# Residue replacements in a minibinder against an Amycolatopsis ClpS domain

The target is the ClpS core domain-containing adaptor protein from Amycolatopsis.

Target sequence: MEAERHWAVVVHNDDANTHAGVAYVVGRVFGLPVDRGFEFADDVHESGSSVLTWCSTQDTAEDLVARLQVHGLHATVGIPS

Starting binder sequence: SDDELIKLIIKVGKNYIKKSKISKALEKLSKIPSKKLFKLLKKHKDPPVLQEVMEDVRENKGNPEAVAAAAVYALDFAVKIDKAQ

In silico complex, binder last:
């Protein structure tokens, strides 16, 4: 049985980013189809933040967050509750 | 050509902005003349992020929604990087 925690990659709403820009970046960095990317961007805007994905290691989550940040998104690593 | 791709980015991006009600960030972009956007994209196309976007636009010409997302991002990024310099 695995006892590992999963590490959340969280994208936060940011007035500096366009809705279309969020959709593009999560498609480029994480591979979401564009329609799913726009849905994700809606979630971020409506909820203030949203989980993009869950990673089995902290290093993977940190790498993904760094790549999102290079593209201008506000992203953090969270620990699932 | 790069010039034709940049013209496409501006055309698609401005059309999307006109149809969208995302007011804060898009309002800033909507006020910039196409001639200035052309110069900004040519000036700032070398950074890896914009190279990626230009390739994505080229590869996704058959998917208008994907092209629109990439185009808006490219315009916004070029303006931001120019301001930071």
């Amino acid at each position: 049985m695995e006892a590992e925690r999963h590490w959340a990659v969280v994208v936060h709403n940011d007035d500096a980013n366009t809705h279309a820009g969020v959709a593009y970046v999560v498609g480029r960095v994480f591979g979401l189809p564009v329609d799913r990317g726009f849905e994700f961007a809606d979630d971020v805007h409506e909820s203030g933040s949203s989980v993009l994905t869950w990673c089995s290691t902290q290093d993977t989550a940190e790498d993904l967050v760094a790549r999102l940040q290079v593209h201008g998104l506000h992203a953090t690593v969270g620990i699932p509750s | 050509s790069d010039d034709e791709l940049i013209k496409l980015i501006i055309k698609v991006g401005k059309n999307y902005i006109k149809k969208s009600k995302i007011s804060k960030a898009l309002e800033k972009l909507s006020k910039i003349p196409s001639k200035k956007l052309f110069k900004l994209l040519k000036k700032h196309k070398d950074p890896p992020v914009l190279q990626e976007v230009m390739e994505d636009v080229r590869e996704n010409k058959g998917n208008p929604e994907a092209v629109a997302a990439a185009a808006v991002y490219a315009l916004d990024f070029a303006v931001k990087i120019d301001k930071a310099q």

All structures and binding outcomes here are computed predictions, not measurements.

(1) E52→D/D56→E alters two acids in binder helix 4. Both form salt bridges with target R28; E52 also hydrogen-bonds to target H71, and D56 to target Y24. Relative to the starting design, the first reference, predicted binding falls sharply. No reliable bound structure emerges. Charge is conserved, so side-chain reach probably matters at one or both positions.

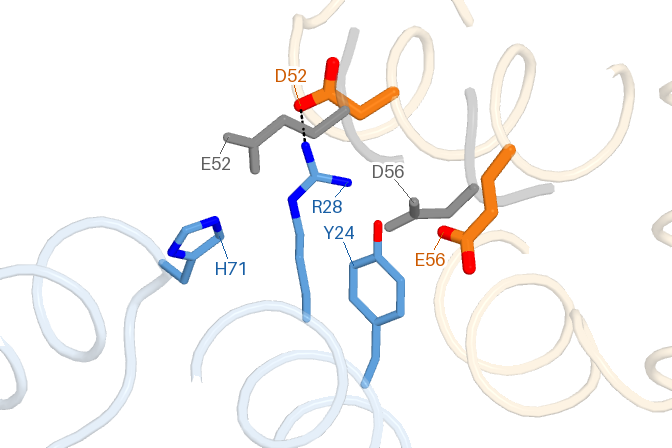
E52→D/D56→E near target Y24, R28 and H71, with old side chains gray, new ones orange and target residues blue. Throughout, dashed lines are the polar contacts of just the one model drawn; a bond that most other predictions lack is treated as absent in the text.

(2) E65→R/Y73→H falls in helix 5. E65 touches target V34 and F38, while Y73 lies against target G21, Y24, V25 and H71, hydrogen-bonding to the H71 backbone. The model predicts a stronger interface, and this design becomes the reference. R65 adds a salt bridge to target D35, and H73 keeps the tyrosine's neighbors and a hydrogen bond to H71. Placing a base beside D35 plausibly helps, although either replacement could be responsible.

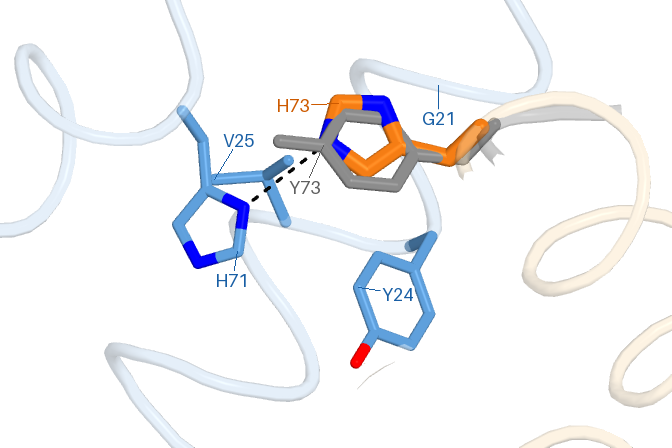
Y73→H with target G21, Y24, V25 and H71.

(3) E52→Q/F77→L replaces an acid paired with target R28 and a helix 5 ring resting on target H71. The predicted outcome is no real change in binding, and the reference stands. Q52 touches R28 without a salt bridge, and L77 only grazes H71, so neither original interaction appears essential.

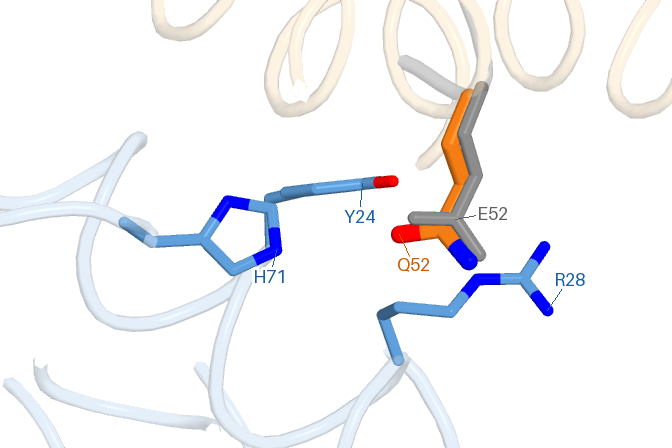
E52→Q with target Y24, R28 and H71.

(4) In Y16→V/R65→H/V72→I, Y16 of helix 1 contacts target A20, R65 pairs with target D35, and V72 of helix 5 meets target T18 and A20. The variant greatly reduces predicted binding. V16 has no lasting target contact, and H65 loses F38 and trades the salt bridge for a hydrogen bond. I72 keeps its partners, which points tentatively to the two shortened side chains.

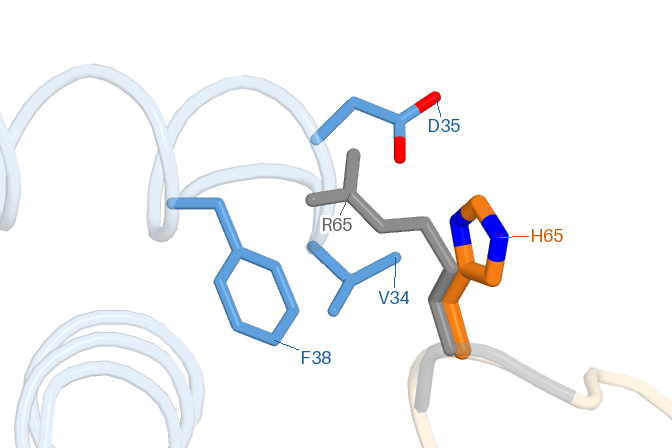
R65→H with target V34, D35 and F38.

(5) Y16→F/L29→M/V49→E changes the ring on target A20, a helix 2 leucine grazing target T18, and a helix 4 valine against target V70 and H71. The modelled interface is much weaker, with no dependable binding arrangement. Putting a charge on a nonpolar contact at binder position 49 may be costly, but the other replacements cannot be excluded.

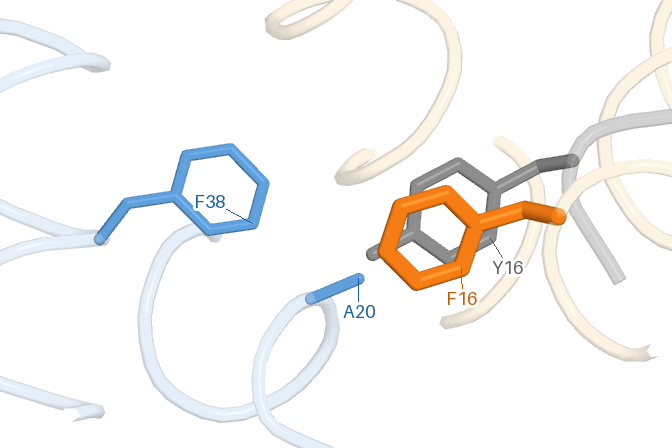
Y16→F with target A20 and F38.

(6) D56→M/R65→V replaces the binder's salt-bridge partners for target R28 and D35. The outcome is a large predicted loss of binding. M56 touches target Y24 without hydrogen-bonding to it, and V65 reaches only target V34. Nonpolar contact apparently cannot make up for the combined loss of these polar interactions.

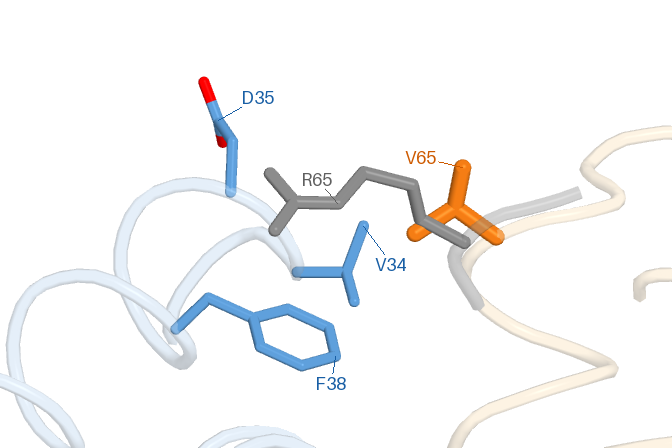
R65→V with target V34, D35 and F38.

(7) A70→V/F77→M alters helix 5 residues touching target Y24 and H71, respectively. The effect on predicted binding is negligible, and the reference is retained. The new valine still meets Y24, while M77 brushes target V70 and H71. Binder position 70 seems to have room for a slightly larger group.

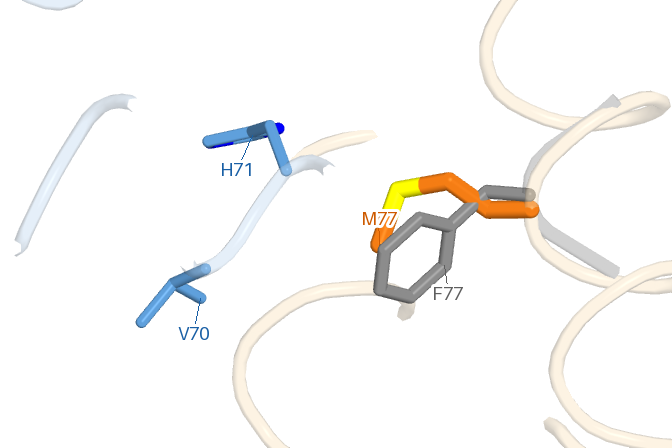
F77→M with target V70 and H71.

(8) E52→W/A69→Y replaces an acid paired with target R28 and a helix 5 alanine against target Y24 and F38. The model predicts a severely weakened interface and cannot place the binder reliably. A tyrosine probably crowds the space between those target rings, although the bulky W52 may also interfere.

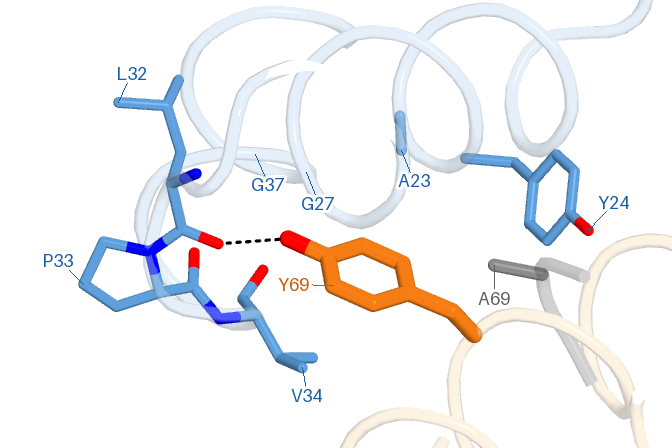
A69→Y with target A23, Y24, G27, L32, P33, V34 and G37.

(9) V53→M/R65→W changes a helix 4 contact with target Y24 and the arginine spanning target V34, D35 and F38. The outcome is a predicted loss of binding. M53 keeps Y24, and W65 keeps V34 and F38 but cannot form the salt bridge. That missing bridge is a plausible cause, though binder H73 also loses packing against target H71.

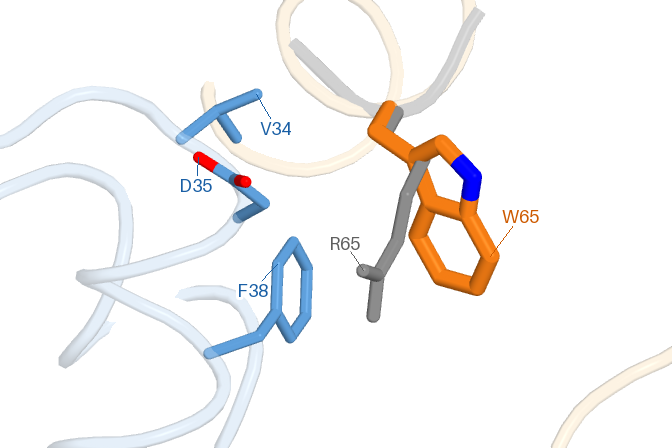
R65→W with target V34, D35 and F38.

(10) In L26→F/K80→L, L26 of helix 2 touches target T18, and K80 of helix 5 hydrogen-bonds to target N17 and the A16 backbone. Predicted binding drops far below the reference. F26 spreads over target T18, H19 and A20, while L80 gives up its hydrogen bonds and meets target G72. The added contacts do not explain the drop; the lost bonds or strain from the larger ring might.

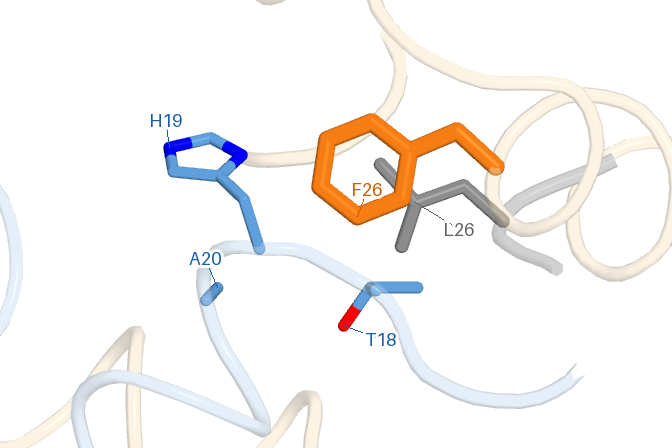
L26→F with target T18, H19 and A20.

(11) L26→Y/D56→H replaces the leucine on target T18 and the aspartate bonded to target Y24 and R28. The modelled interface weakens greatly. Y26 gains a hydrogen bond to the target A20 backbone, but H56 touches Y24 and R28 without either polar interaction. Losing the aspartate is a likely cost, and a ring at binder position 26 may again fit poorly.

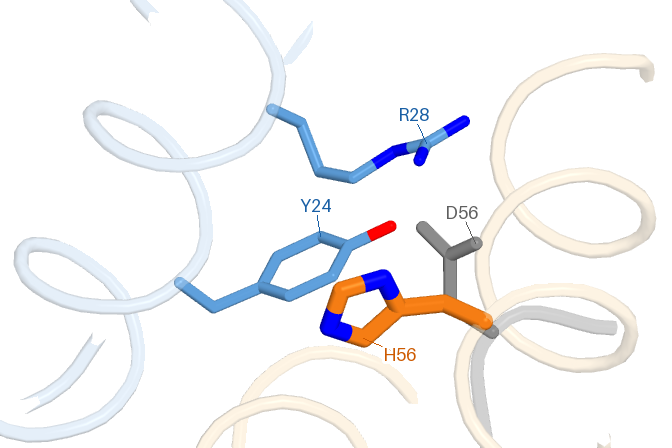
D56→H with target Y24 and R28.

(12) S23→D/K24→P alters a loop serine with no persistent target contact and the adjoining helix 2 lysine, which grazes target D15. The outcome is a predicted gain in binding, and this design becomes the reference. D23 hydrogen-bonds to the target H19 backbone, and P24 settles against D15. Aspartate followed by proline also suits the start of a helix, so the pair may steady this region.

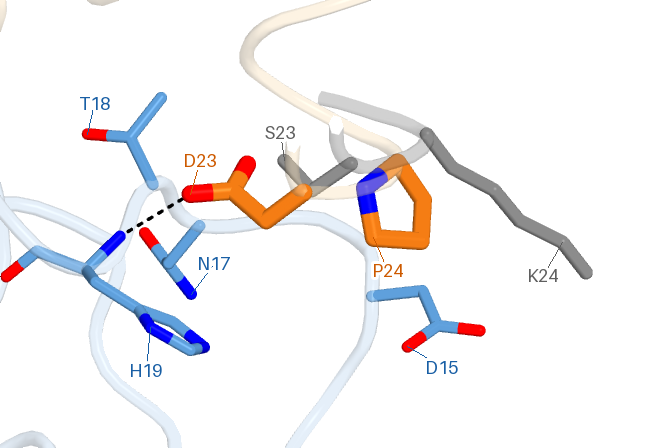
S23→D/K24→P with target D15, N17, T18 and H19.

(13) In L26→T/D76→N/F77→L, L26 contacts target T18, D76 of helix 5 lightly touches target A16 and T18, and F77 rests on target H71. The variant improves predicted binding and becomes the reference. N76 meets T18 and hydrogen-bonds to the A16 backbone, which binder K80 releases; T26 and L77 make only slight contact. Unlike aspartate, asparagine can donate a hydrogen bond, which may explain the gain, though the smaller T26 could contribute.

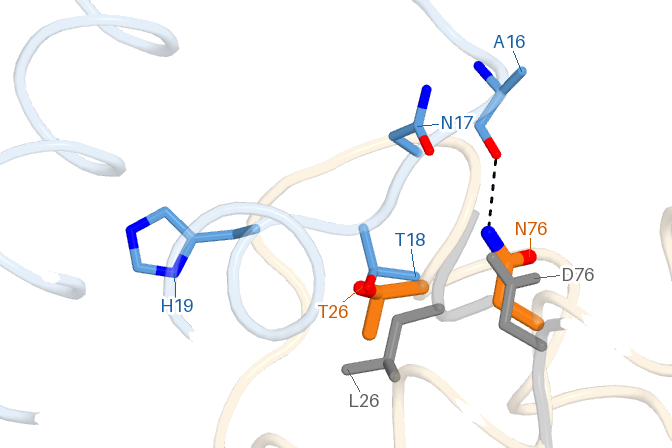
D76→N/L26→T with target A16, N17, T18 and H19.

(14) P24→V/E52→Q changes the proline on target D15 and the glutamate bonded to target R28 and H71. The model leaves the interface about as strong, and the reference stands. The valine keeps the D15 contact, and Q52 hydrogen-bonds to both R28 and H71. Neither the proline ring nor the charge at binder position 52 appears necessary.

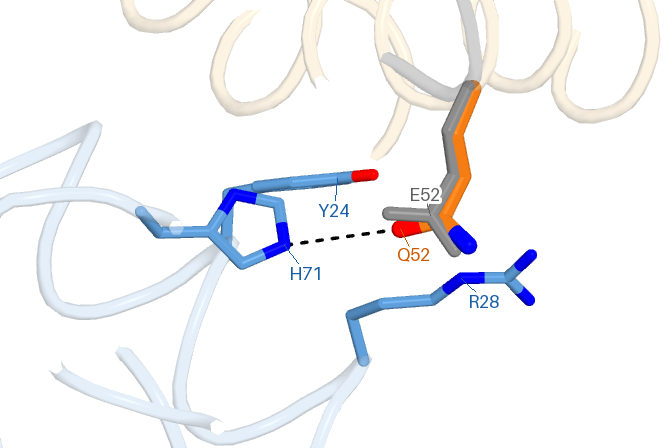
E52→Q with target Y24, R28 and H71.

(15) In I22→W/K80→M, loop residue I22 touches target H19 and H45, with a backbone hydrogen bond to H45, and K80 hydrogen-bonds to target N17. The outcome is no appreciable change in predicted binding, so neither replacement is kept. W22 still contacts both histidines, but both hydrogen bonds disappear. They seem dispensable here, unless the larger ring compensates.

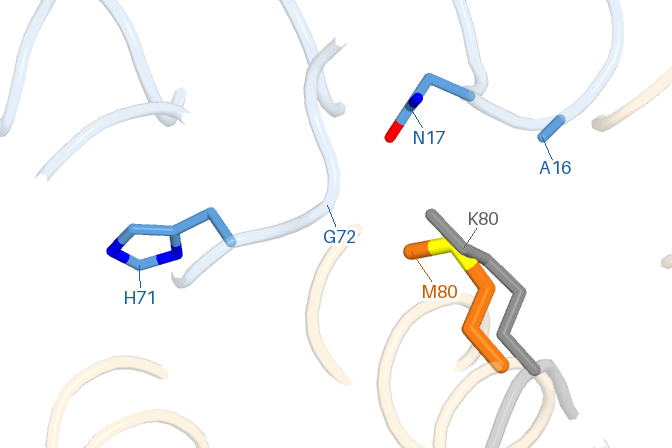
K80→M with target A16, N17, H71 and G72.

(16) L37→F/R65→K/A66→K replaces a helix 3 leucine without steady target contact, the arginine paired with target D35, and a helix 5 alanine on target V34. Predicted binding stays essentially level, and the reference is retained. F37 remains off the interface, K66 touches V34, and K65 preserves the arginine's contacts and salt bridge. Either long basic side chain seems to serve at binder position 65.

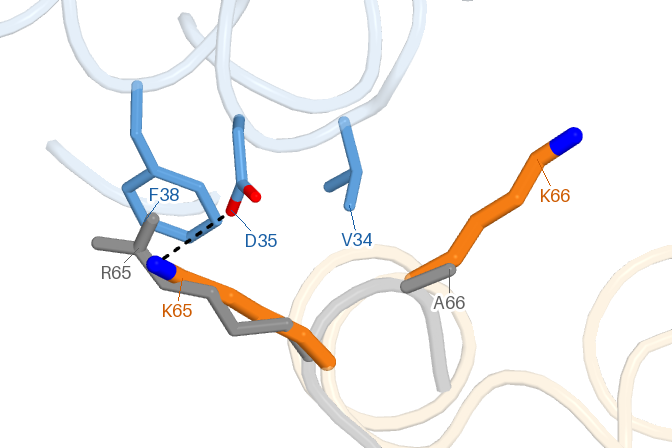
R65→K/A66→K with target V34, D35 and F38.

(17) A69→Q/H73→A alters the alanine against target Y24 and F38 and the histidine contacting target G21, Y24, V25 and H71. The model predicts a much weaker interface. Q69 adds contact with target A23 and a hydrogen bond to the target V34 backbone, but A73 retains only Y24. Removing the ring probably leaves a gap, and the glutamine may also be too large.

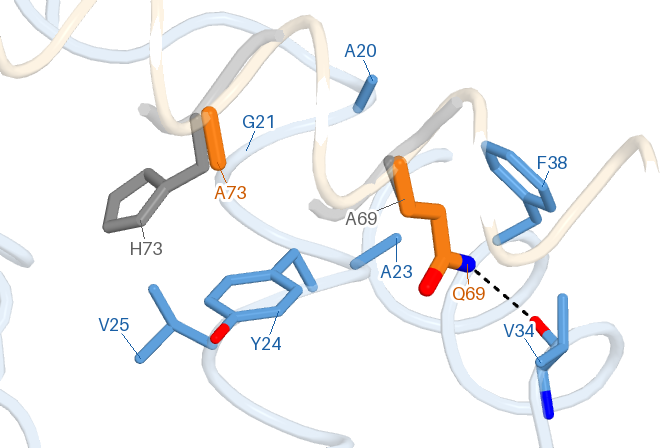
A69→Q/H73→A with target A20, G21, A23, Y24, V25, V34 and F38.

(18) L77→P/K80→E replaces a leucine grazing target H71 and the lysine bonded to target N17. The outcome is a predicted loss of binding. P77 has no stable target contact, E80 only brushes target A16, and binder H73 loses its hold on H71. Proline may distort helix 5, although the charge reversal could also matter.

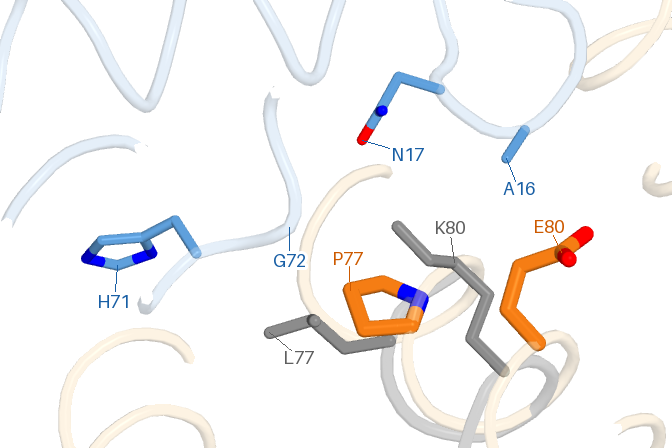
K80→E/L77→P with target A16, N17, H71 and G72.

The best design overall is design 13, which carries S23→D/K24→P/L26→T/E65→R/Y73→H/D76→N/F77→L. Its interface is modelled with confidence, and its predicted binding far exceeds that of the starting design.

Final binder sequence: SDDELIKLIIKVGKNYIKKSKIDPATEKLSKIPSKKLFKLLKKHKDPPVLQEVMEDVRENKGNPRAVAAAAVHALNLAVKIDKAQ

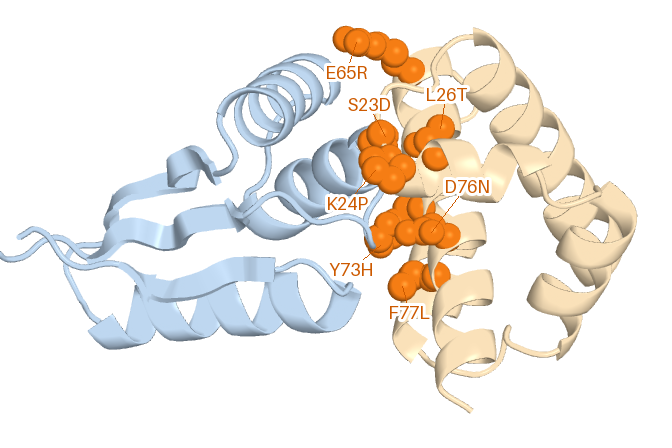
The final complex, with the target pale blue, the binder pale orange and side chains that differ from the start as orange spheres.

The predictions favor a binder whose helices 4 and 5 surround target Y24, though no replacement was tested alone. They favor aspartate at binder position 56 for target Y24 and R28, glutamate or glutamine at 52 for R28 and H71, and arginine or lysine at 65 for D35. The best model has histidine at 73 filling the space by target G21, V25 and H71, small nonpolar residues at 49, 53, 69, 70 and 72, and tyrosine at 16 on target A20. Along target D15 to H19, the favored combination is backbone hydrogen bonding from binder D23 and N76, proline or valine at 24, and threonine at 26. Binder positions 22, 66, 77 and 80 appear more tolerant. The replacements to avoid, judging from their presence in designs with weaker predicted binding, are any departure from D56 or Y16, loss of the base at 65 or the ring at 73, larger residues at 69, aromatics at 26, an acid at 49 and proline within helix 5.